# Reading a minibinder's interface with a DsrE family protein

The target is a DsrE family protein from Secundilactobacillus: MEIKILIHVDQLDRISEMTSNLTNLLNYRTNHPDDHLAVIVVLNGDAIMATLMPSFRQRVTAFLHAPDVAFHACNNSLNSHGTNPGQLQSGVEVVEAGVVDLAIRQDRGFRYIKP

The starting design is an 83-residue minibinder: QFNFSEKSMIKFMQYIRKDMRKLMKKIRKYYRQKGGEADDDDDDDDDEYVTEAEAKEYRELYKSDKRRLEALEKNLKEIRRAQ

Folding the sequences together gives this model.
Amino acid sequence: MEIKILIHVDQLDRISEMTSNLTNLLNYRTNHPDDHLAVIVVLNGDAIMATLMPSFRQRVTAFLHAPDVAFHACNNSLNSHGTNPGQLQSGVEVVEAGVVDLAIRQDRGFRYIKP
Amino acid sequence: QFNFSEKSMIKFMQYIRKDMRKLMKKIRKYYRQKGGEADDDDDDDDDEYVTEAEAKEYRELYKSDKRRLEALEKNLKEIRRAQ
């Protein structure tokens, strides 16, 4: 079975639940090797501020090494600060508009989860 | 660096303070392990051994968080004076 999950985080106080959900998804993948998992995490709003911190990368390192998990940061949320791509944690991809990314992924069969 | 509202800045500062507390708990756990003390007061984390390399990383992350928090505190003061 192919399982496509779209995790949307726009609040800083929900990042802990995001990591819990990702842990559960990777455990599921390990326990169900015949299932194919594709997970995209979209960060916008206040949650984007966490992606600038080295501690965020340390927290999500296991997920960044997973080939079936991708992190997308909304450029419009970073727009006013002239974000340097080298300052974003390695493995976080920048997308033009987070809400557009969410719409496109849902059209492609990703199931929306807001932790 | 961000043009977030005062409320968003306060939320970010609280997030950083919470992260610093978690990092300090892991750093203290390393020193308790090194001192040979039994873990007597914590939760499920008792099974998570902290290596010397990890403790060094946690100390560097704590310093990085502290610098960010101090910069935000200064920025918030400047915004409030301008209001």

The target's site combines nonpolar residues (Leu12, Met49, Leu52, Met53, Pro54) with polar ones (Asp13, Asp46, Ser55, Gln58, His81). The binder meets it with an N-terminal loop and two helices. All structures and binding outcomes here are computed, not measured.

Every change is to the binder. Each mutant is built on and compared with the reference, the best design so far.

## Alanine in place of Lys63

Q: Lys63, in the second helix, has no steady target contact. Is the alanine mutant a predicted improvement over the reference?

A: No, it is on par. Alanine makes no contact either, and Lys63 stays.

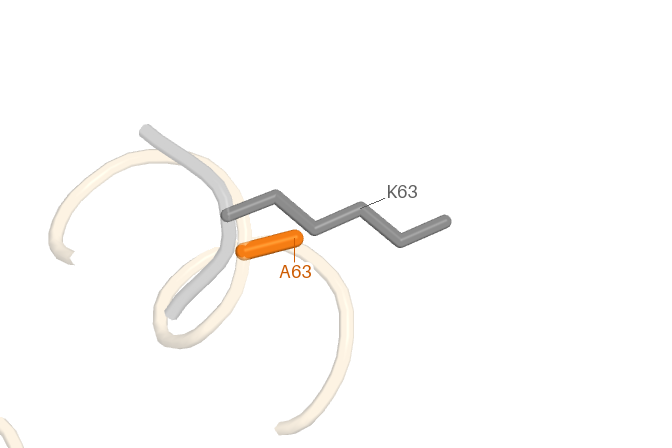
Alanine in place of Lys63, with old side chains gray, new ones orange and target residues blue, though none is near enough to draw here. In every panel, a dashed line is a polar contact in that particular model; the text follows the consensus of the predictions, so the two can differ.

## Tyrosines in place of Phe2 and Phe12

Q: Phe2, in the loop, rests against target Leu52. Phe12, in the first helix, touches target Leu12, Met49 and Met53. Would the double tyrosine mutant be predicted to bind better or worse?

A: Far worse, with no reliable binding arrangement. Hydroxyl groups may be costly among nonpolar neighbors, but either change could be responsible.

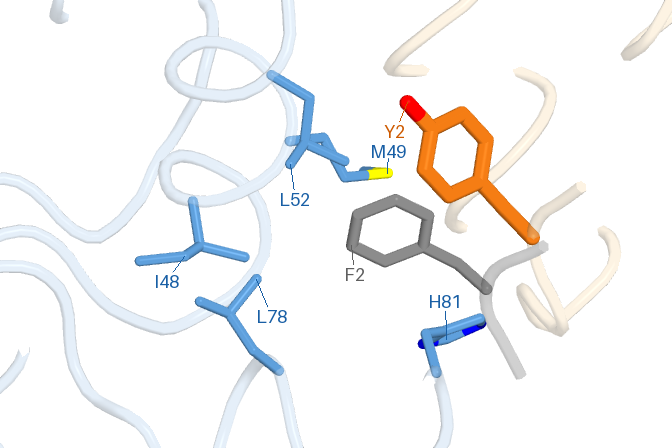
Tyrosine in place of Phe2, overlaid on the reference pose near target Met49, Leu52 and His81.

## Glutamate in place of Lys18, alanine in place of Asp19

Q: In the first helix, Lys18 has no steady contact, while Asp19 hydrogen-bonds to target Ser55 and forms a salt bridge with target Arg59. Claim: this mutant is a better predicted binder. Agree or disagree?

A: Agree, and it becomes the reference. Glu18 stays free of the target and Ala19 only grazes target Ser55. The contacts do not explain the gain, and neither change can be credited alone.

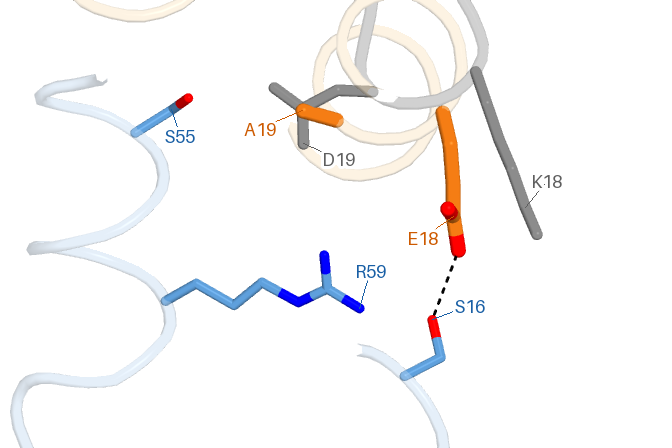
Glutamate in place of Lys18 and alanine in place of Asp19, near target Ser16, Ser55 and Arg59.

## Arginine in place of Phe12, histidine in place of Leu23

Q: Phe12 sits against target Leu12, Met49 and Met53, while Leu23, along the same helix, brushes target Ser55 and Gln58. Does this mutant improve predicted binding?

A: No, it is a large step backward, and its placement is uncertain. Burying arginine's charge is a plausible cause, though His23 may contribute.

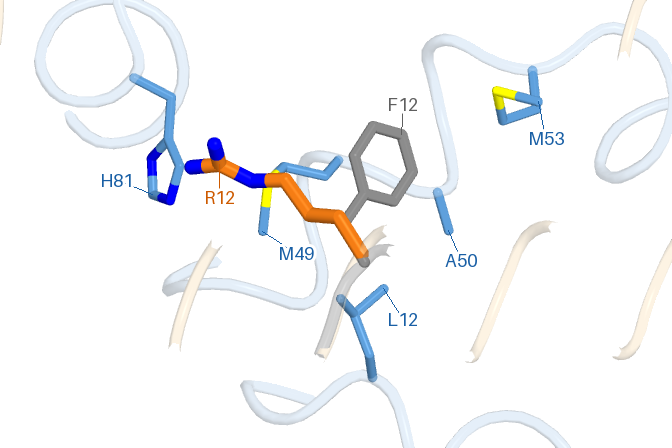
Arginine in place of Phe12, overlaid on the reference pose near target Leu12, Met49 and Met53.

## Glutamate in place of Ser8, histidine in place of Phe12

Q: Ser8, in the first helix, hydrogen-bonds to target Asp46, a turn from Phe12's nonpolar contacts. Should this mutant bind better or worse in the prediction?

A: Far worse, and no convincing complex emerges. Glutamate could repel target Asp46, and histidine's polar ring may suit the nonpolar patch poorly. The effects cannot be separated.

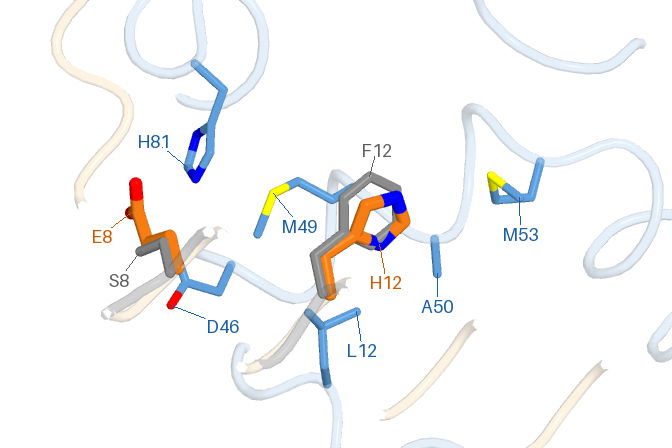
Glutamate in place of Ser8 and histidine in place of Phe12, overlaid on the reference pose near target Asp46, Met49 and Met53.

## Leucine in place of Arg68

Q: Arg68, in the second helix, lies against target Met53. Claim: the leucine mutant has stronger predicted binding. Agree or disagree?

A: Agree, and it is the new reference. Leu68 keeps that contact, probably matching methionine better than a charged side chain does. Binder Ser8 gains contact with target Met49, and Phe12 with target Leu52. Binder Tyr15 trades target Ala50 for Met53, Phe2 loses target Thr83, and Lys22 no longer sits near the like charge of target Arg59.

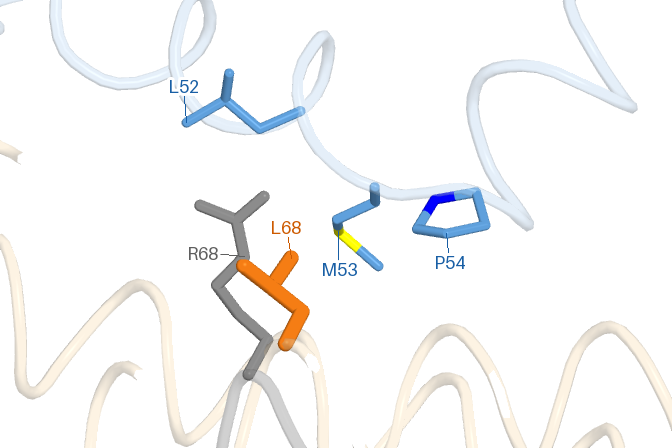
Leucine in place of Arg68, beside target Leu52, Met53 and Pro54.

## Isoleucine in place of Tyr15

Q: Tyr15, in the first helix, touches target Leu12, Ile15 and Met53. Is the isoleucine mutant a predicted improvement?

A: Yes, and it takes over as the reference. The isoleucine keeps target Leu12 and Met53 but loses target Ile15. Binder Asn3 now meets target His81 and hydrogen-bonds to the backbone of target Ser80. Binder Lys11 reaches target Leu12, while Leu61 leaves target Ser55. A smaller nonpolar side chain may let the binder settle more snugly.

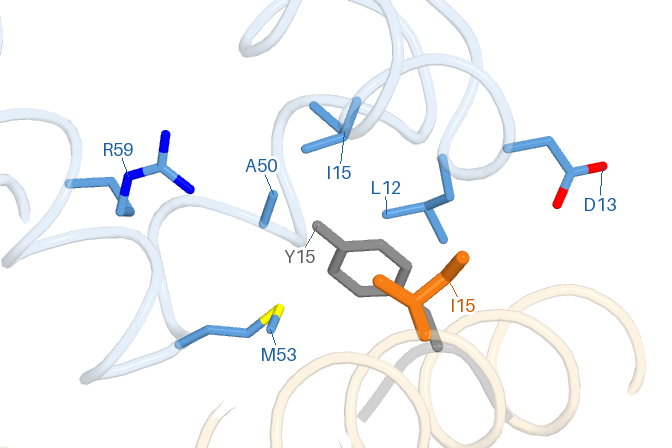
Isoleucine in place of Tyr15, near target Leu12, Ile15 and Met53.

## Arginine in place of Lys26

Q: Lys26, in the first helix, makes no lasting target contact. Would arginine make predicted binding better or worse?

A: Neither; it is about the same. Arginine keeps the charge and finds no partner, so the reference stands.

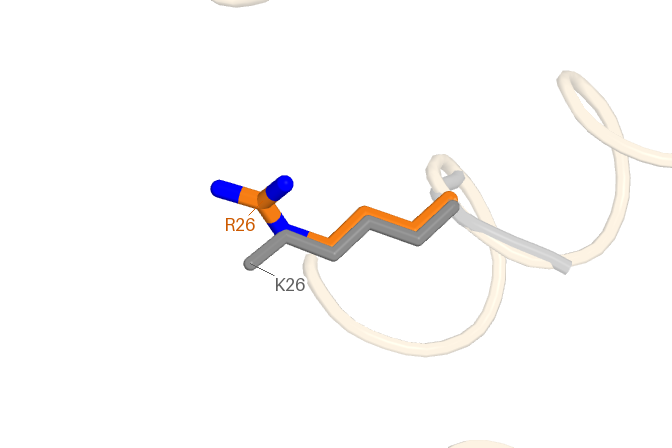
Arginine in place of Lys26, with no target residue near enough to draw.

## Methionine in place of Leu61

Q: Leu61, in the second helix, leans on target Gln58. Claim: the methionine mutant is the better predicted binder. Agree or disagree?

A: Disagree; it fares worse. Met61 touches target Ser55 as well as Gln58, so added contact need not help. Leucine's compact, branched shape may fit better.

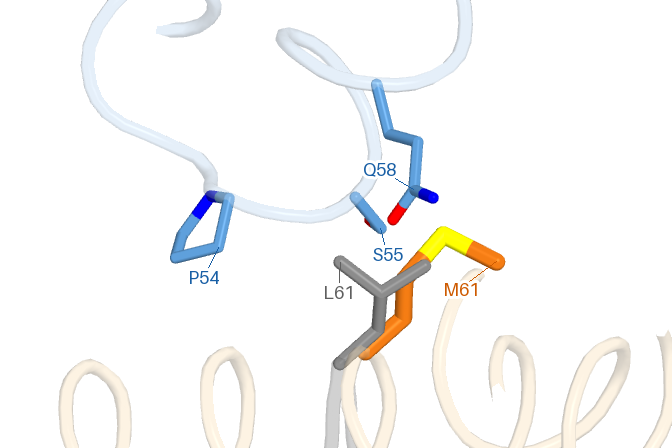
Methionine in place of Leu61, beside target Pro54, Ser55 and Gln58.

## Threonine in place of Ile16

Q: Ile16, in the first helix, contacts target Met53. Does threonine improve on the reference's predicted binding?

A: No, it is on par, and Ile16 stays. Thr16 still touches target Met53. Binder Phe12, Ala19 and Leu68 gain target Ala50, Met53 and Pro54 respectively, while binder Ile15 loses target Met53. These shifts may offset each other.

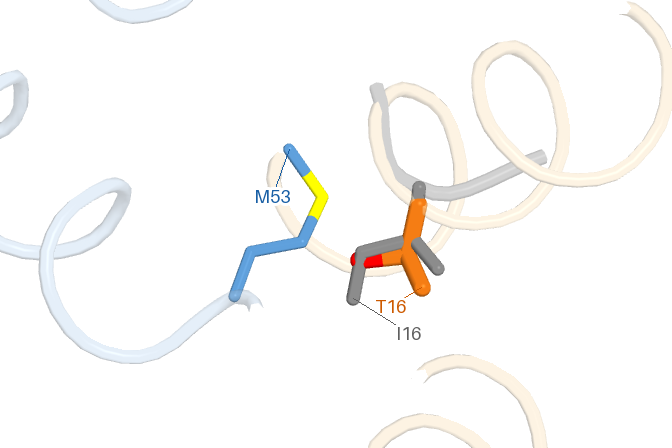
Threonine in place of Ile16, beside target Met53.

## Leucine in place of Phe12, asparagine in place of Asp65

Q: Phe12 now touches target Leu12, Met49, Leu52 and Met53. Asp65, in the second helix, hydrogen-bonds to the side chain and backbone of target Ser55. Is this mutant expected to bind better or worse?

A: Far worse, with no dependable pose. Leucine may underfill the ring's space, and neutral asparagine may accept hydrogen bonds more weakly. Either could account for the drop.

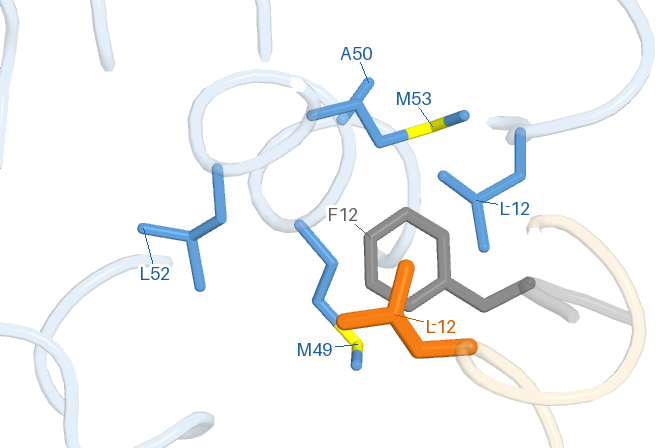
Leucine in place of Phe12, among target Leu12, Met49, Leu52 and Met53.

## Tyrosine in place of Phe12

Q: This time Phe12, amid the target's leucines and methionines, changes alone. Claim: the tyrosine mutant is a better predicted binder. Agree or disagree?

A: Disagree; it is far worse and cannot be placed reliably. One added hydroxyl is enough, which suggests a close-fitting, nonpolar pocket. That reading fits the other mutants at this position too.

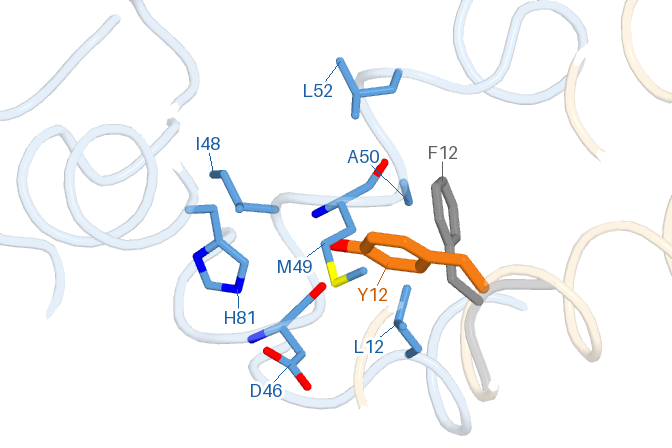
Tyrosine in place of Phe12, overlaid on the reference pose near target Leu12, Met49 and Leu52.

## Glutamine in place of Glu73

Q: Glu73, in the second helix, has no regular target partner. Is glutamine a predicted improvement?

A: No, it is level with the reference, which stands. Gln73 also lacks a partner, so this charge seems unimportant.

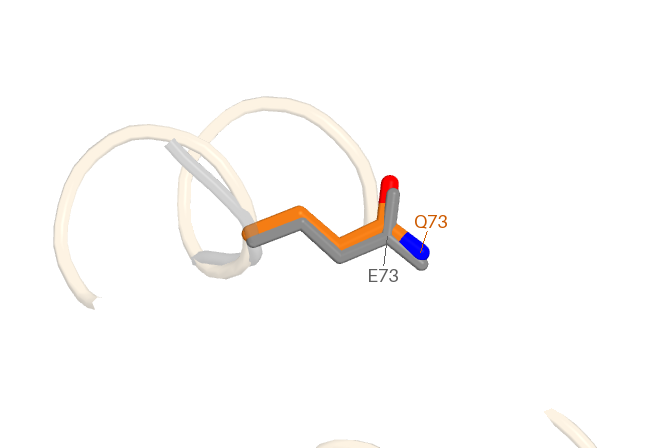
Glutamine in place of Glu73, with no target residue near enough to draw.

## Alanine in place of Glu48

Q: Glu48, in the loop between the helices, does not steadily touch the target. Would alanine be better or worse for predicted binding?

A: Neither. Ala48 also stays off the interface, and the change is not kept.

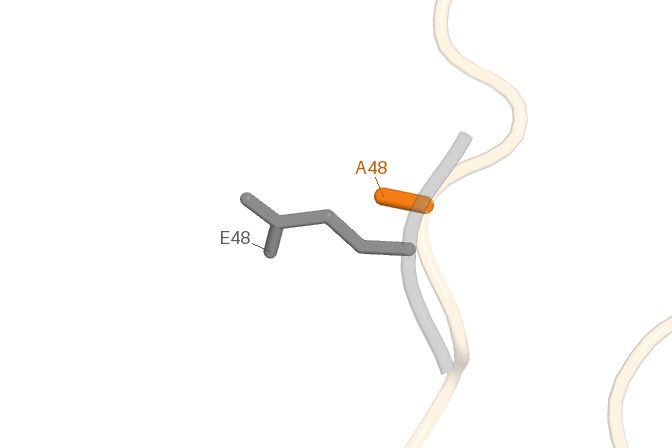
Alanine in place of Glu48, with no target residue near enough to draw.

## Aspartate in place of Asn3, phenylalanine in place of Leu61

Q: Asn3, in the N-terminal loop, hydrogen-bonds to the backbone of target Ser80 and His81, while Leu61 rests on target Gln58. Claim: this mutant is predicted to bind better. Agree or disagree?

A: Disagree; it is far worse, with no trustworthy pose. Aspartate lacks asparagine's hydrogen-bond-donating amide, and phenylalanine may be too bulky. Neither is tested alone.

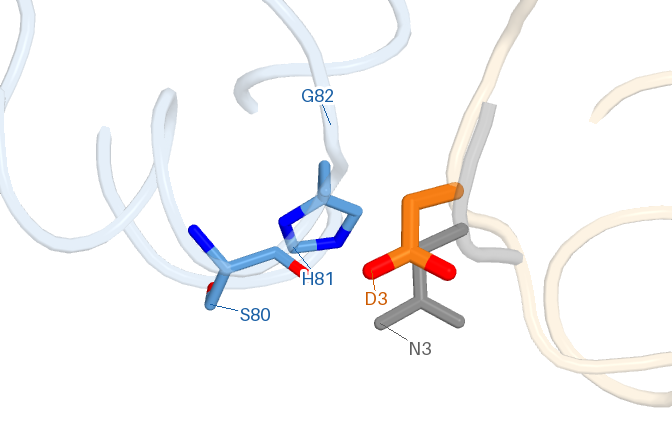
Aspartate in place of Asn3, overlaid on the reference pose near target Ser80, His81 and Gly82.

## Lysine in place of Ser8

Q: Ser8 hydrogen-bonds to target Asp46 and touches target Met49. Does lysine improve predicted binding?

A: No, it is on par, and Ser8 stays. Lys8 forms a salt bridge with target Asp46 but gives up Met49, and binder Lys11 loses target Leu12. Gain and loss may cancel.

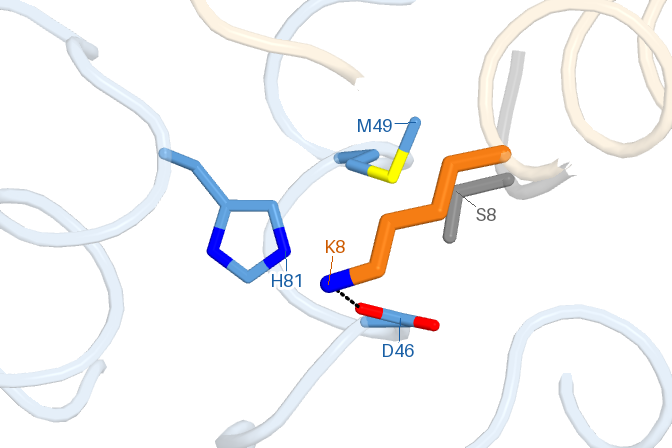
Lysine in place of Ser8, near target Asp46, Met49 and His81.

## The resulting design

The best design carries Ile15, Glu18, Ala19 and Leu68: QFNFSEKSMIKFMQIIREAMRKLMKKIRKYYRQKGGEADDDDDDDDDEYVTEAEAKEYRELYKSDKRLLEALEKNLKEIRRAQ

It is predicted to bind far better than the start, with a confidently modelled interface.

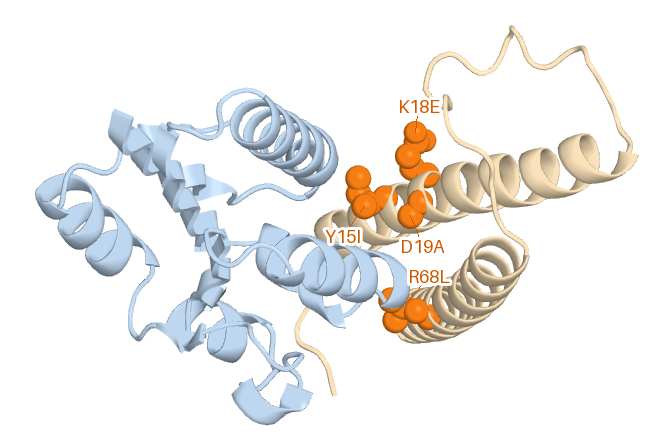
The final complex, with the target pale blue, the binder pale orange and the changed side chains as orange spheres.

## What this target wants

The predictions favor a nonpolar core against target Leu12, Met49, Leu52 and Met53, with binder Phe12 at its center. Every mutant replacing that ring fares far worse, though only tyrosine is tested alone. Around it, binder Phe2 and Phe4 add packing, isoleucine beats tyrosine at 15, leucine beats arginine at 68, and position 16 tolerates threonine.

At the rim, the favored design pairs binder Asn3 with the backbone of target Ser80 and His81, Lys11 with target Asp13, and Asp65 with target Ser55. Serine or lysine at binder position 8 suits target Asp46, and leucine at 61 suits target Gln58.

The predictions argue against polar groups at binder position 12, methionine at 61, and judging a change by added contacts or salt bridges alone. The changes tried away from the interface, at 26, 48, 63 and 73, make little computed difference.